Client: The target is a nitroreductase from Pseudonocardiaceae, possibly just one domain of it: MYRTVLEVVGTNDDEYVVVAGLGAGADWFRNIQARPPVEVIVGRCRFPAEHRVLGEDEAVAVIAGYEHRNRLAGPLVRFALGKLLGWRYDGSDLARRRMAIQLPLVGLRPRS

The starting nanobody, numbered sequentially along its chain, is: QVQLVESGGGLVQAGGSLRLSCAASGFTLDDGYTHWYRQAPGKEREWVAAINDGGSGTHYADSVKGRFTISRDNAKNTVYLQMNSLKPEDTAVYYCNVITYNDDGGYDNYWGQGTQVTVSS

Predicted starting complex, target first:
Amino acid sequence: MYRTVLEVVGTNDDEYVVVAGLGAGADWFRNIQARPPVEVIVGRCRFPAEHRVLGEDEAVAVIAGYEHRNRLAGPLVRFALGKLLGWRYDGSDLARRRMAIQLPLVGLRPRS
Amino acid sequence: QVQLVESGGGLVQAGGSLRLSCAASGFTLDDGYTHWYRQAPGKEREWVAAINDGGSGTHYADSVKGRFTISRDNAKNTVYLQMNSLKPEDTAVYYCNVITYNDDGGYDNYWGQGTQVTVSS
Repeated sequence: MYRTVLEVVGTNDDEYVVVAGLGAGADWFRNIQARPPVEVIVGRCRFPAEHRVLGEDEAVAVIAGYEHRNRLAGPLVRFALGKLLGWRYDGSDLARRRMAIQLPLVGLRPRS
Repeated sequence: QVQLVESGGGLVQAGGSLRLSCAASGFTLDDGYTHWYRQAPGKEREWVAAINDGGSGTHYADSVKGRFTISRDNAKNTVYLQMNSLKPEDTAVYYCNVITYNDDGGYDNYWGQGTQVTVSS
């Protein structure tokens, strides 16, 4: 059984969006592509999930929303993203798009 | 009630211009990203242009760069796509897409129903 803790960067209805490709997250993303189904735990809820990879434009908007929501800690958030990405993340639209290409965003929602 | 209503499509000769509008109701456009997409018959939907939540960040597909301009009027809660020097290849249904976000971590992804643009030679 593989378990990975992932930060939710956005939600849409019953879909939770996470960033794939970060360390254990990169292995996690490769594993779910090879071996669905996935079980997700959010708070007290546990459910089998299906996944999708967000398109580049949707991902950029979700990342922008995450930064907006965390705007009071904006410099810290940008610094942390830069460390994870390996380059200076300045919060521009270009930087967000570059991030979205390097680190795919994955939507997880309950299997119907 | 949330709505996105596109307008301004029609038939135009090559070299002509059109201005598409995307009017939003039930939410404010400056709380999200607005995109224009287009889909020609038998082709996959393709991204055309985007304007960020601040209104100053604009981006364009290479195929339309220099000919199309995206803009926003916050007072009218409307995004525009000014299309100049139109070519037959620009013929498609044009869709407005808005991805909004809020402070509780949710976001919504809204699509308009589309407006037809036909460029004759």

Consultant: Every structure and change in binding discussed here is computed rather than measured.

Client: Can the Tyr107Ser variant out-bind the starting design, our running best?

Consultant: No, it is predicted to fall short. Tyr107, in the binder's CDR3, lies against target Gly10, Thr11, Asn12, Val17 and Val62. Its backbone hydrogen-bonds to Thr11 and Asn12, and its side chain to Glu58. With serine, no reliable binding pose emerges, probably because so small a residue cannot cover the surface the ring does.

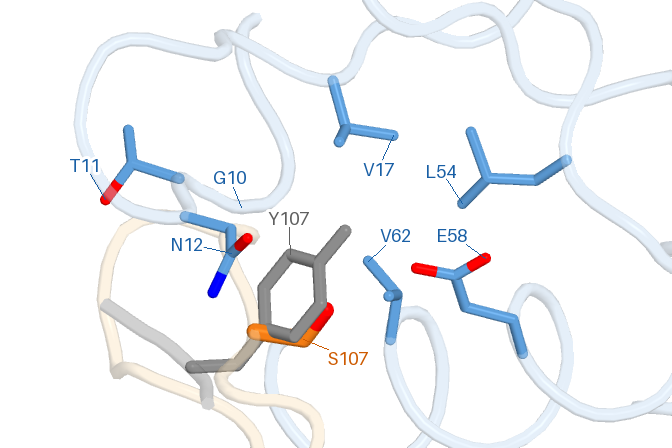
Tyr107Ser overlaid on the earlier pose near target Thr11, Val17, Glu58 and Val62, with the old side chain gray, the new one orange and target residues blue. These views use one predicted model apiece and draw its polar contacts as dashes; only those that persist from model to model count as bonds in the text.

Client: Does the Tyr33Asp variant bind the target less well than the running best?

Consultant: Yes, less well in the prediction. Tyr33, in CDR1, rests on Val60, Ala61 and Ala64 of a target helix and hydrogen-bonds to target Asp93 and Arg96. The variant has no dependable pose. Aspartate likely lacks the reach for both jobs, and it brings negative charge toward Asp93.

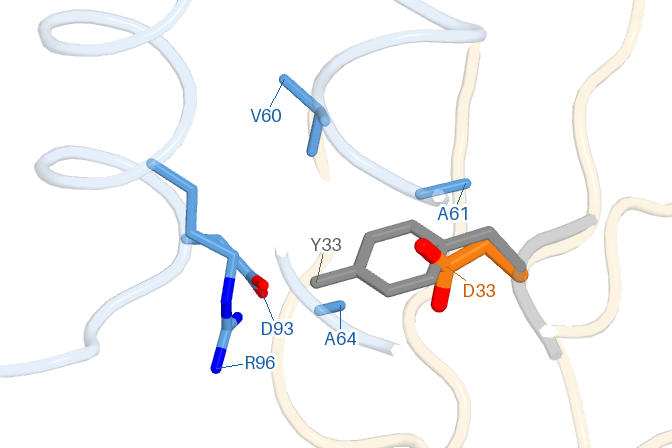
Tyr33Asp superimposed on the earlier pose, with target Val60, Ala61, Ala64, Asp93 and Arg96.

Client: Assume Tyr101Arg were introduced. Is binding predicted to drop?

Consultant: Yes, it is predicted to drop. Tyr101, in CDR3, covers target Ala64, Gly65 and His68, where small side chains leave room for a flat ring. With arginine, the placement becomes uncertain. A flexible, positive side chain may suit that patch poorly, especially with target Arg69 and Arg71 nearby.

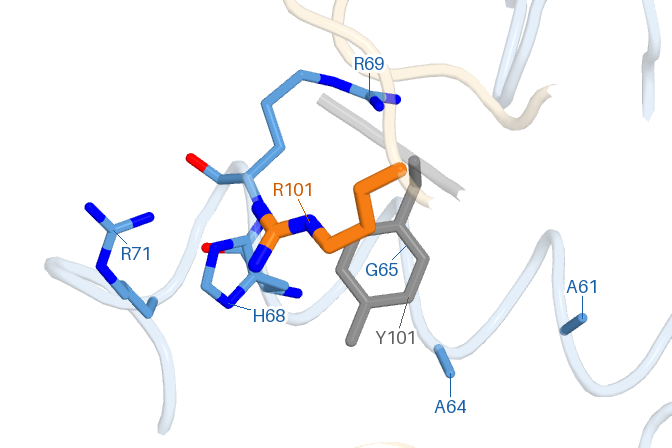
Tyr101Arg placed on the earlier pose, beside target Ala64, Gly65, His68, Arg69 and Arg71.

Client: Can the Gly105Lys variant beat the running best?

Consultant: No, its computed binding is weaker. Gly105, in CDR3, hydrogen-bonds to target Thr11 through its backbone. Lysine could in principle keep that bonding, yet no convincing pose results. Its positive charge near target Arg69 is one possible cause.

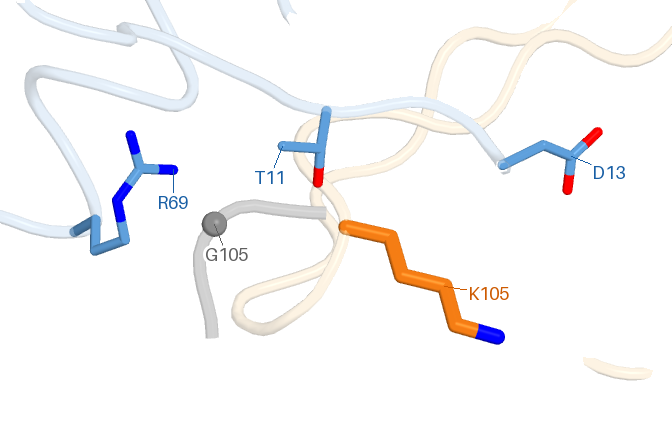
Gly105Lys overlaid on the earlier pose, with target Thr11, Asp13 and Arg69.

Client: At the same position, does Gly105Met bind less well than the running best?

Consultant: No, it is expected to bind about as well. Methionine keeps the bonds to target Thr11 and adds packing on Val8, Val9 and Arg69. Meanwhile binder Asp103 loses its salt bridge to target Arg71, and binder Tyr107 comes off target Gly10, so gains and losses may cancel. A long, uncharged side chain apparently fits, but the starting design remains the running best.

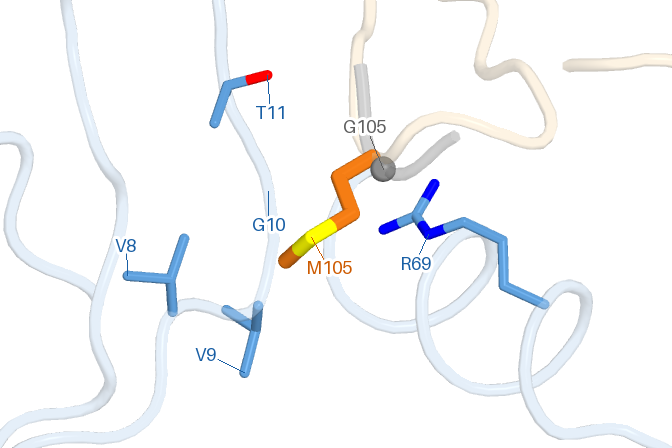
Gly105Met beside target Val8, Val9, Thr11 and Arg69.

Client: Suppose Tyr33Asn were introduced. Is binding predicted to drop?

Consultant: Yes, a drop is predicted, again without a trustworthy pose. Asparagine is neutral, so charge alone cannot explain what happens with aspartate. More likely, both are too short to span the target's Val60 and Ala61 patch and reach Asp93 and Arg96.

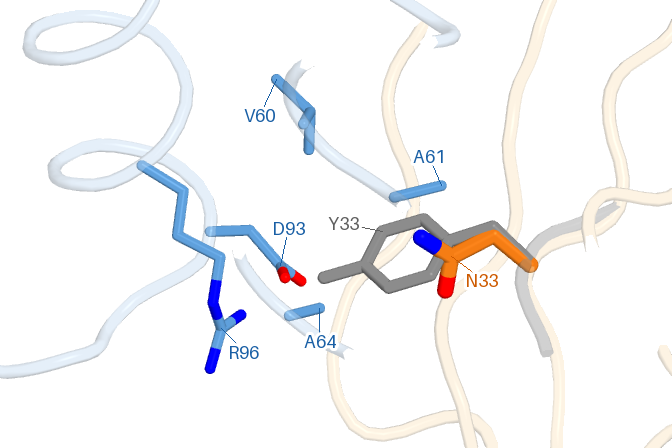
Tyr33Asn superimposed on the earlier pose, with target Val60, Ala61, Ala64, Asp93 and Arg96.

Client: Can the Gly106Ser variant out-bind the running best?

Consultant: Yes, by the prediction it can, and it becomes the new running best. This CDR3 position only grazes target Thr11 before and after, so contacts don't explain the gain. Serine is less flexible than glycine and may steady the backbone between binder residues 105 and 107, which both bond to Thr11.

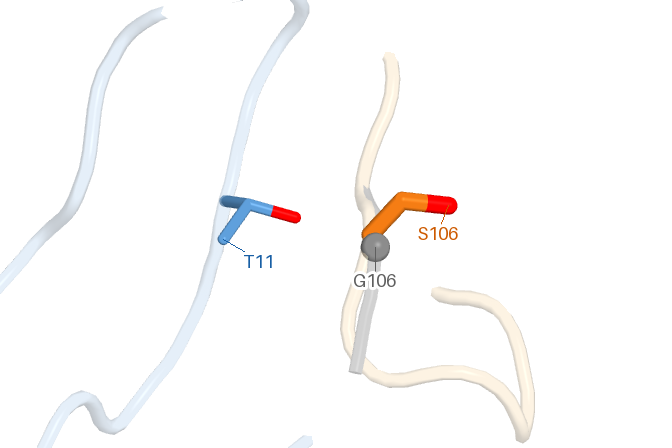
Gly106Ser next to target Thr11.

Client: With Ser106 in place, does Asp108Gly bind less well than the running best?

Consultant: No, it is predicted to bind better, so Gly108 is kept too. Asp108, in CDR3, just brushes target Asn12, and glycine makes no lasting contact. Elsewhere, binder Ile99 gains packing on target Asp57, and binder Asp53 approaches the like-charged target Asp93. Binder Tyr33, Trp47 and Tyr107 lose contacts with target Ala64, Asp57 and Asn12, respectively. That mixed exchange gives no clear explanation, though shedding a negative charge near the target's acidic residues might help.

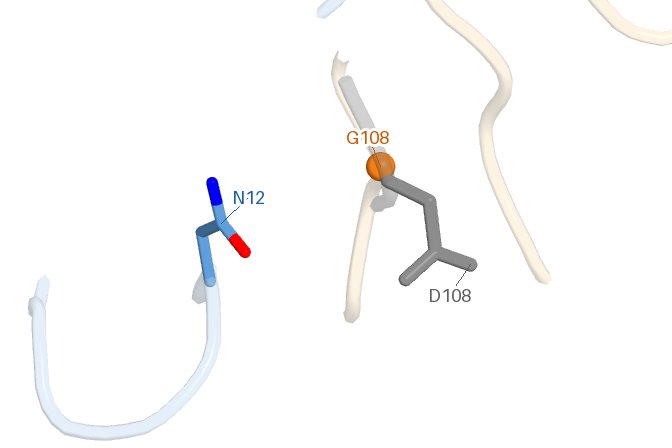
Asp108Gly next to target Asn12.

Client: Assume Gly54Asp were added. Is binding predicted to drop?

Consultant: Yes, it is predicted to fall. Neither residue holds a contact with the target from this CDR2 position. Binder Ile99 leaves target Asp57, but binder Tyr33 gains packing on target Ala64, binder His59 gains it on target Asp93 and Arg97, and binder Asp53 moves away from Asp93. These shifts don't account for the loss. Perhaps the loop needs glycine's flexibility.

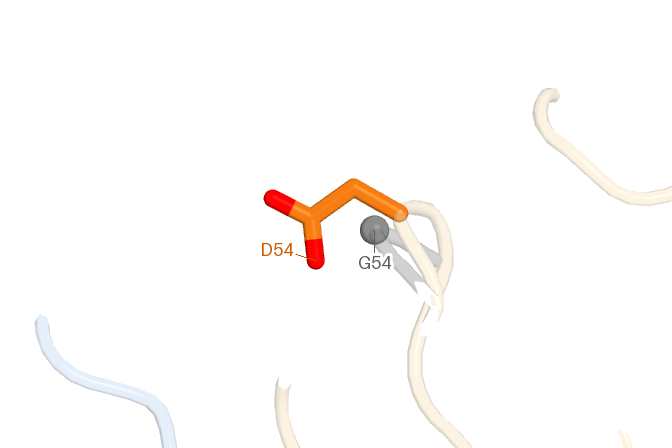
Gly54Asp, with no target residue close enough to be drawn.

Client: Can a variant with both Asp53Gly and Gly105Arg out-bind the running best?

Consultant: No, it is predicted to fall far short. Asp53, in CDR2, sits near target Asp93 but also forms a salt bridge with Arg96, and glycine gives up both. Arg105 keeps the backbone bond to target Thr11, lies against Val8, Val9 and Arg69, and hydrogen-bonds to Val8's backbone. Binder His59 also loses its hydrogen bond to Asp93. The missing salt bridge and the positive charge beside Arg69 are both plausible causes, and this pair cannot separate them.

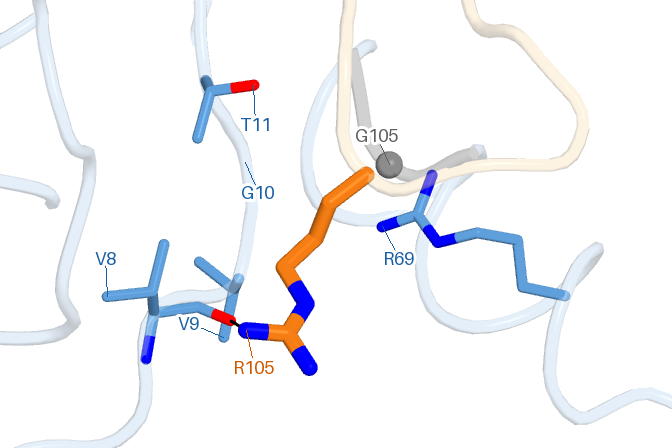
Gly105Arg beside target Val8, Val9, Thr11 and Arg69.

Client: Does the Asp31Asn variant bind less well than the running best?

Consultant: No, about as well in the prediction, and it is not adopted. Asp31, in CDR1, has no stable target contact, and asparagine only skims target His68. Binder Tyr33 trades packing on target Asp93 for Ala64, and binder Tyr107 gains a hydrogen bond to target Glu15. Removing this peripheral charge seems to matter little by itself.

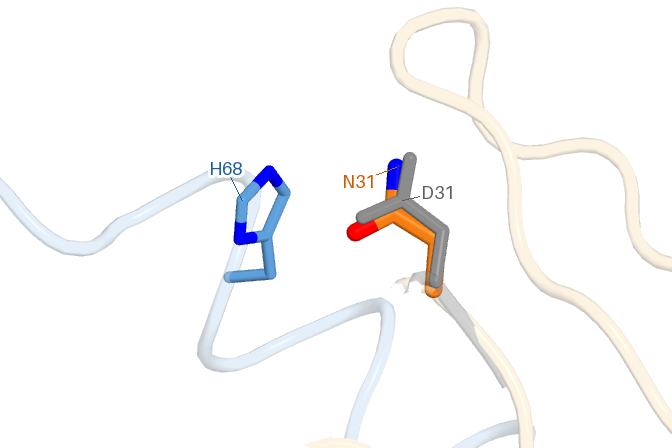
Asp31Asn near target His68.

Client: Suppose Gly57Ser were introduced. Is binding predicted to drop?

Consultant: Yes, it is predicted to weaken. Binder Gly57, in CDR2, hardly meets target Asp93, whereas serine packs against it and forms a hydrogen bond. Binder Tyr33 and Tyr107 also gain packing, on target Ala64 and Gly10. The contacts therefore don't explain the outcome. Serine may strain the loop, or its new bond may not repay the cost of displacing water from Asp93.

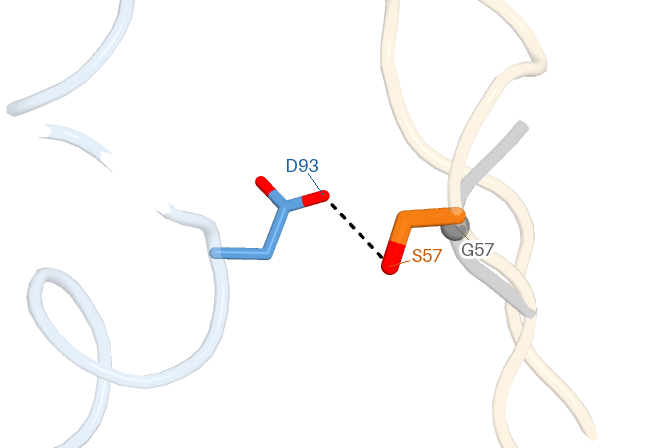
Binder Gly57Ser beside target Asp93.

Client: Can the Tyr107Phe variant out-bind the running best?

Consultant: No, the prediction is roughly a tie, so tyrosine stays. Phenylalanine keeps the backbone bond to target Thr11 and the packing on Thr11, Asn12, Val17 and Val62. It gives up the hydrogen bonds to target Arg52 and Glu58, along with the packing on Glu58. Taken with the serine result, this suggests that the ring matters much more than the hydroxyl.

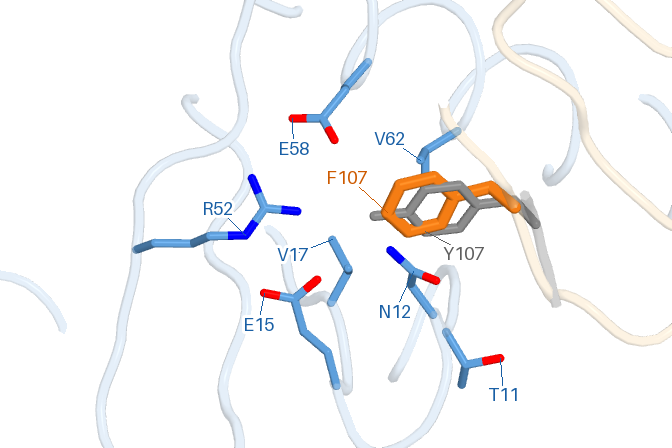
Tyr107Phe among target Thr11, Asn12, Val17, Arg52, Glu58 and Val62.

Client: Does a variant with Tyr33Asp and Ser106Thr bind less well than the running best?

Consultant: Yes, its predicted binding is far weaker, with no credible pose. It removes the ring that links target Val60 and Ala61 with Asp93 and Arg96, and adds a methyl group where serine lightly touches target Thr11. Tyr33Asp is unfavorable alone in the starting design, so it is the likelier cause. Threonine's own effect is unknown.

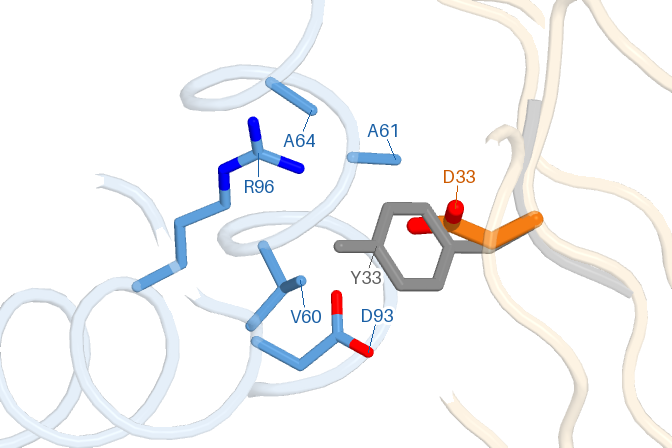
Tyr33Asp placed on the earlier pose, near target Val60, Ala61, Ala64, Asp93 and Arg96.

Client: Assume Asp103Thr and Ser106Ile were introduced together. Is binding predicted to drop?

Consultant: Yes, a large drop is predicted, and the pose is unresolved. In the running best, Asp103 of CDR3 only skirts target His68, Arg69 and Arg71, and Ser106 grazes target Thr11. Such light contacts explain little. Losing a negative charge by that basic patch could hurt, as could branched side chains that reshape the loop, but neither mutation is tested alone.

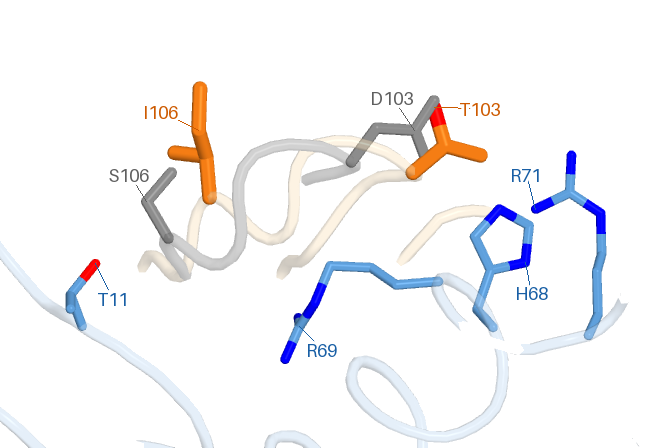
Asp103Thr and Ser106Ile overlaid on the earlier pose, with target Thr11, His68, Arg69 and Arg71.

Client: Can the Gly32Ala variant beat the running best?

Consultant: No, the two are about level in predicted binding, so glycine is retained. Neither residue engages the target from this CDR1 position. Its neighbor Tyr33 shifts its packing from target Asp93 to Ala64. Binder Asn52 loses a hydrogen bond to Asp93, while binder Asp53 escapes that residue's like charge. These changes may offset each other.

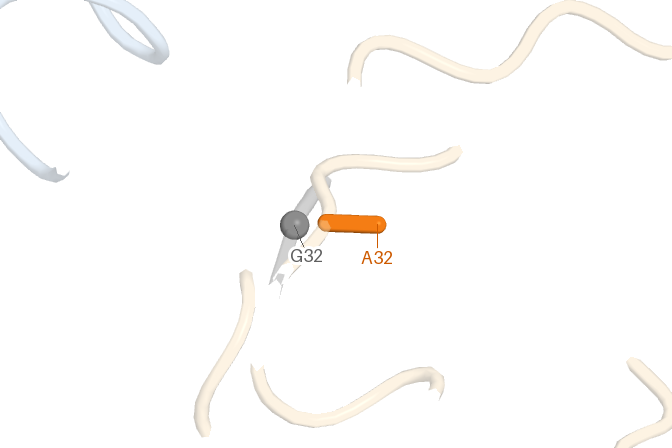
Gly32Ala, with no target residue near enough to be shown.

Client: Does the Tyr33Gly variant bind less well than the running best?

Consultant: Yes, far less well in the prediction, and it finds no reliable pose. Glycine leaves no side chain to pack on target Val60 and Ala61 or to bond with Asp93 and Arg96. As with aspartate and asparagine, the likely problem is the loss of a large side chain that serves both patches.

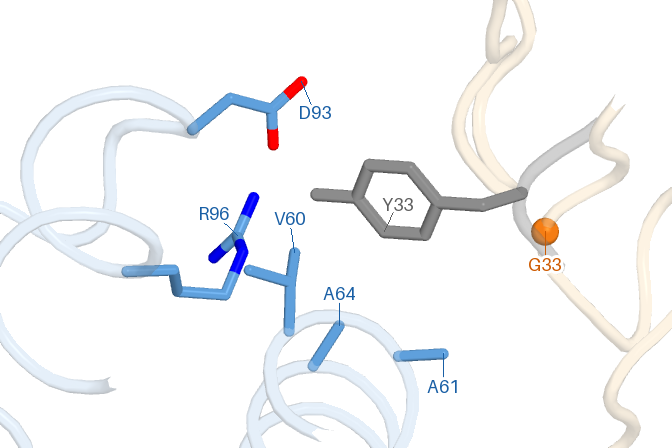
Tyr33Gly superimposed on the earlier pose, with target Val60, Ala61, Ala64, Asp93 and Arg96.

Client: Suppose Asp31Asn and Thr100Arg were introduced together. Is binding predicted to drop?

Consultant: No, it is predicted to rise, and both mutations join the running best. Asn31 again skims target His68, and binder Tyr33 again moves its packing from target Asp93 to Ala64. Position 100, in CDR3, makes no steady target contact as either residue. Since Asp31Asn alone ties, Arg100 appears to supply the gain, by itself or together with Asn31. The contacts don't show how, though a less negative binder may suit the target's acidic residues.

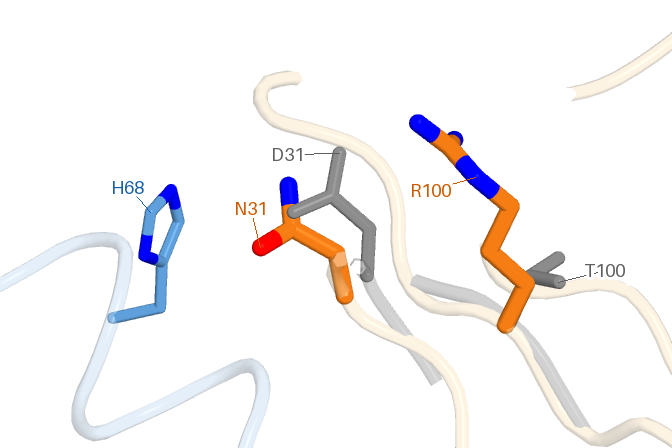
Asp31Asn and Thr100Arg, with target His68.

Client: Can the Ile99Tyr variant out-bind the running best?

Consultant: No, it is expected to bind far more weakly. Ile99, in CDR3, nestles against Asp57, Glu58 and Ala61 on the target helix. With tyrosine, no dependable pose remains, probably because the longer, rigid ring cannot fit where isoleucine does.

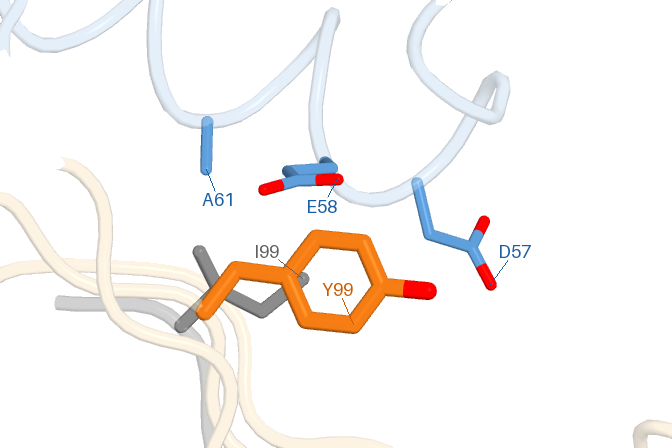
Ile99Tyr overlaid on the earlier pose, against target Asp57, Glu58 and Ala61.

Client: Which design is best overall?

Consultant: The one carrying Asp31Asn, Thr100Arg, Gly106Ser and Asp108Gly. It is predicted to bind far better than the start, with moderate confidence in its modelled interface. Its sequence is: QVQLVESGGGLVQAGGSLRLSCAASGFTLDNGYTHWYRQAPGKEREWVAAINDGGSGTHYADSVKGRFTISRDNAKNTVYLQMNSLKPEDTAVYYCNVIRYNDDGSYGNYWGQGTQVTVSS

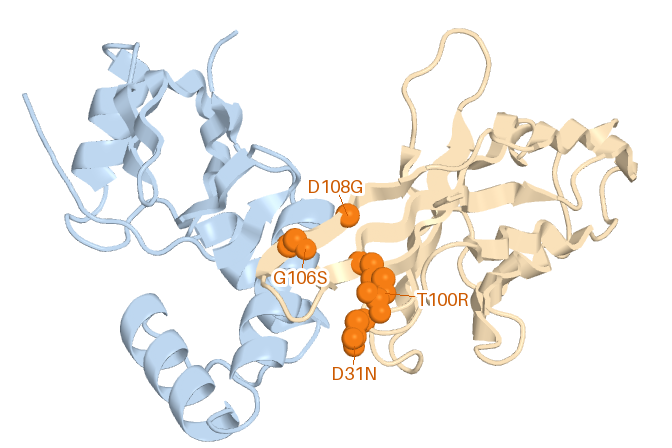
The whole final complex, with the target pale blue, the binder pale orange and the side chains that differ from the start as orange spheres.

Client: What does this target want from a binder?

Consultant: The predictions favor large aromatics and a compact hydrophobic residue along the target helix and neighboring strands. Binder Tyr33 links target Val60, Ala61 and Ala64 with Asp93 and Arg96. Binder Tyr101 covers target Ala64, Gly65 and His68, and binder Ile99 fits against target Asp57, Glu58 and Ala61. Position 107 needs a ring, tyrosine or phenylalanine, over target Val17 and Val62, while the binder's backbone at 105 and 107 pairs with target Thr11.

Polar contacts surround that core, though none is tested by a single mutation. Binder Tyr37 bonds to target Asp57, Asn52 and His59 to target Asp93, Asp53 to target Arg96, and Asp103 to target His68.

The predicted gains come from positions that hardly touch the target: Ser106, Gly108, and Arg100 alongside Asn31. The predictions favor keeping glycine at binder positions 54 and 57, and avoiding small residues at 33 or 107, arginine at 101, tyrosine at 99, and probably positive charge at 105.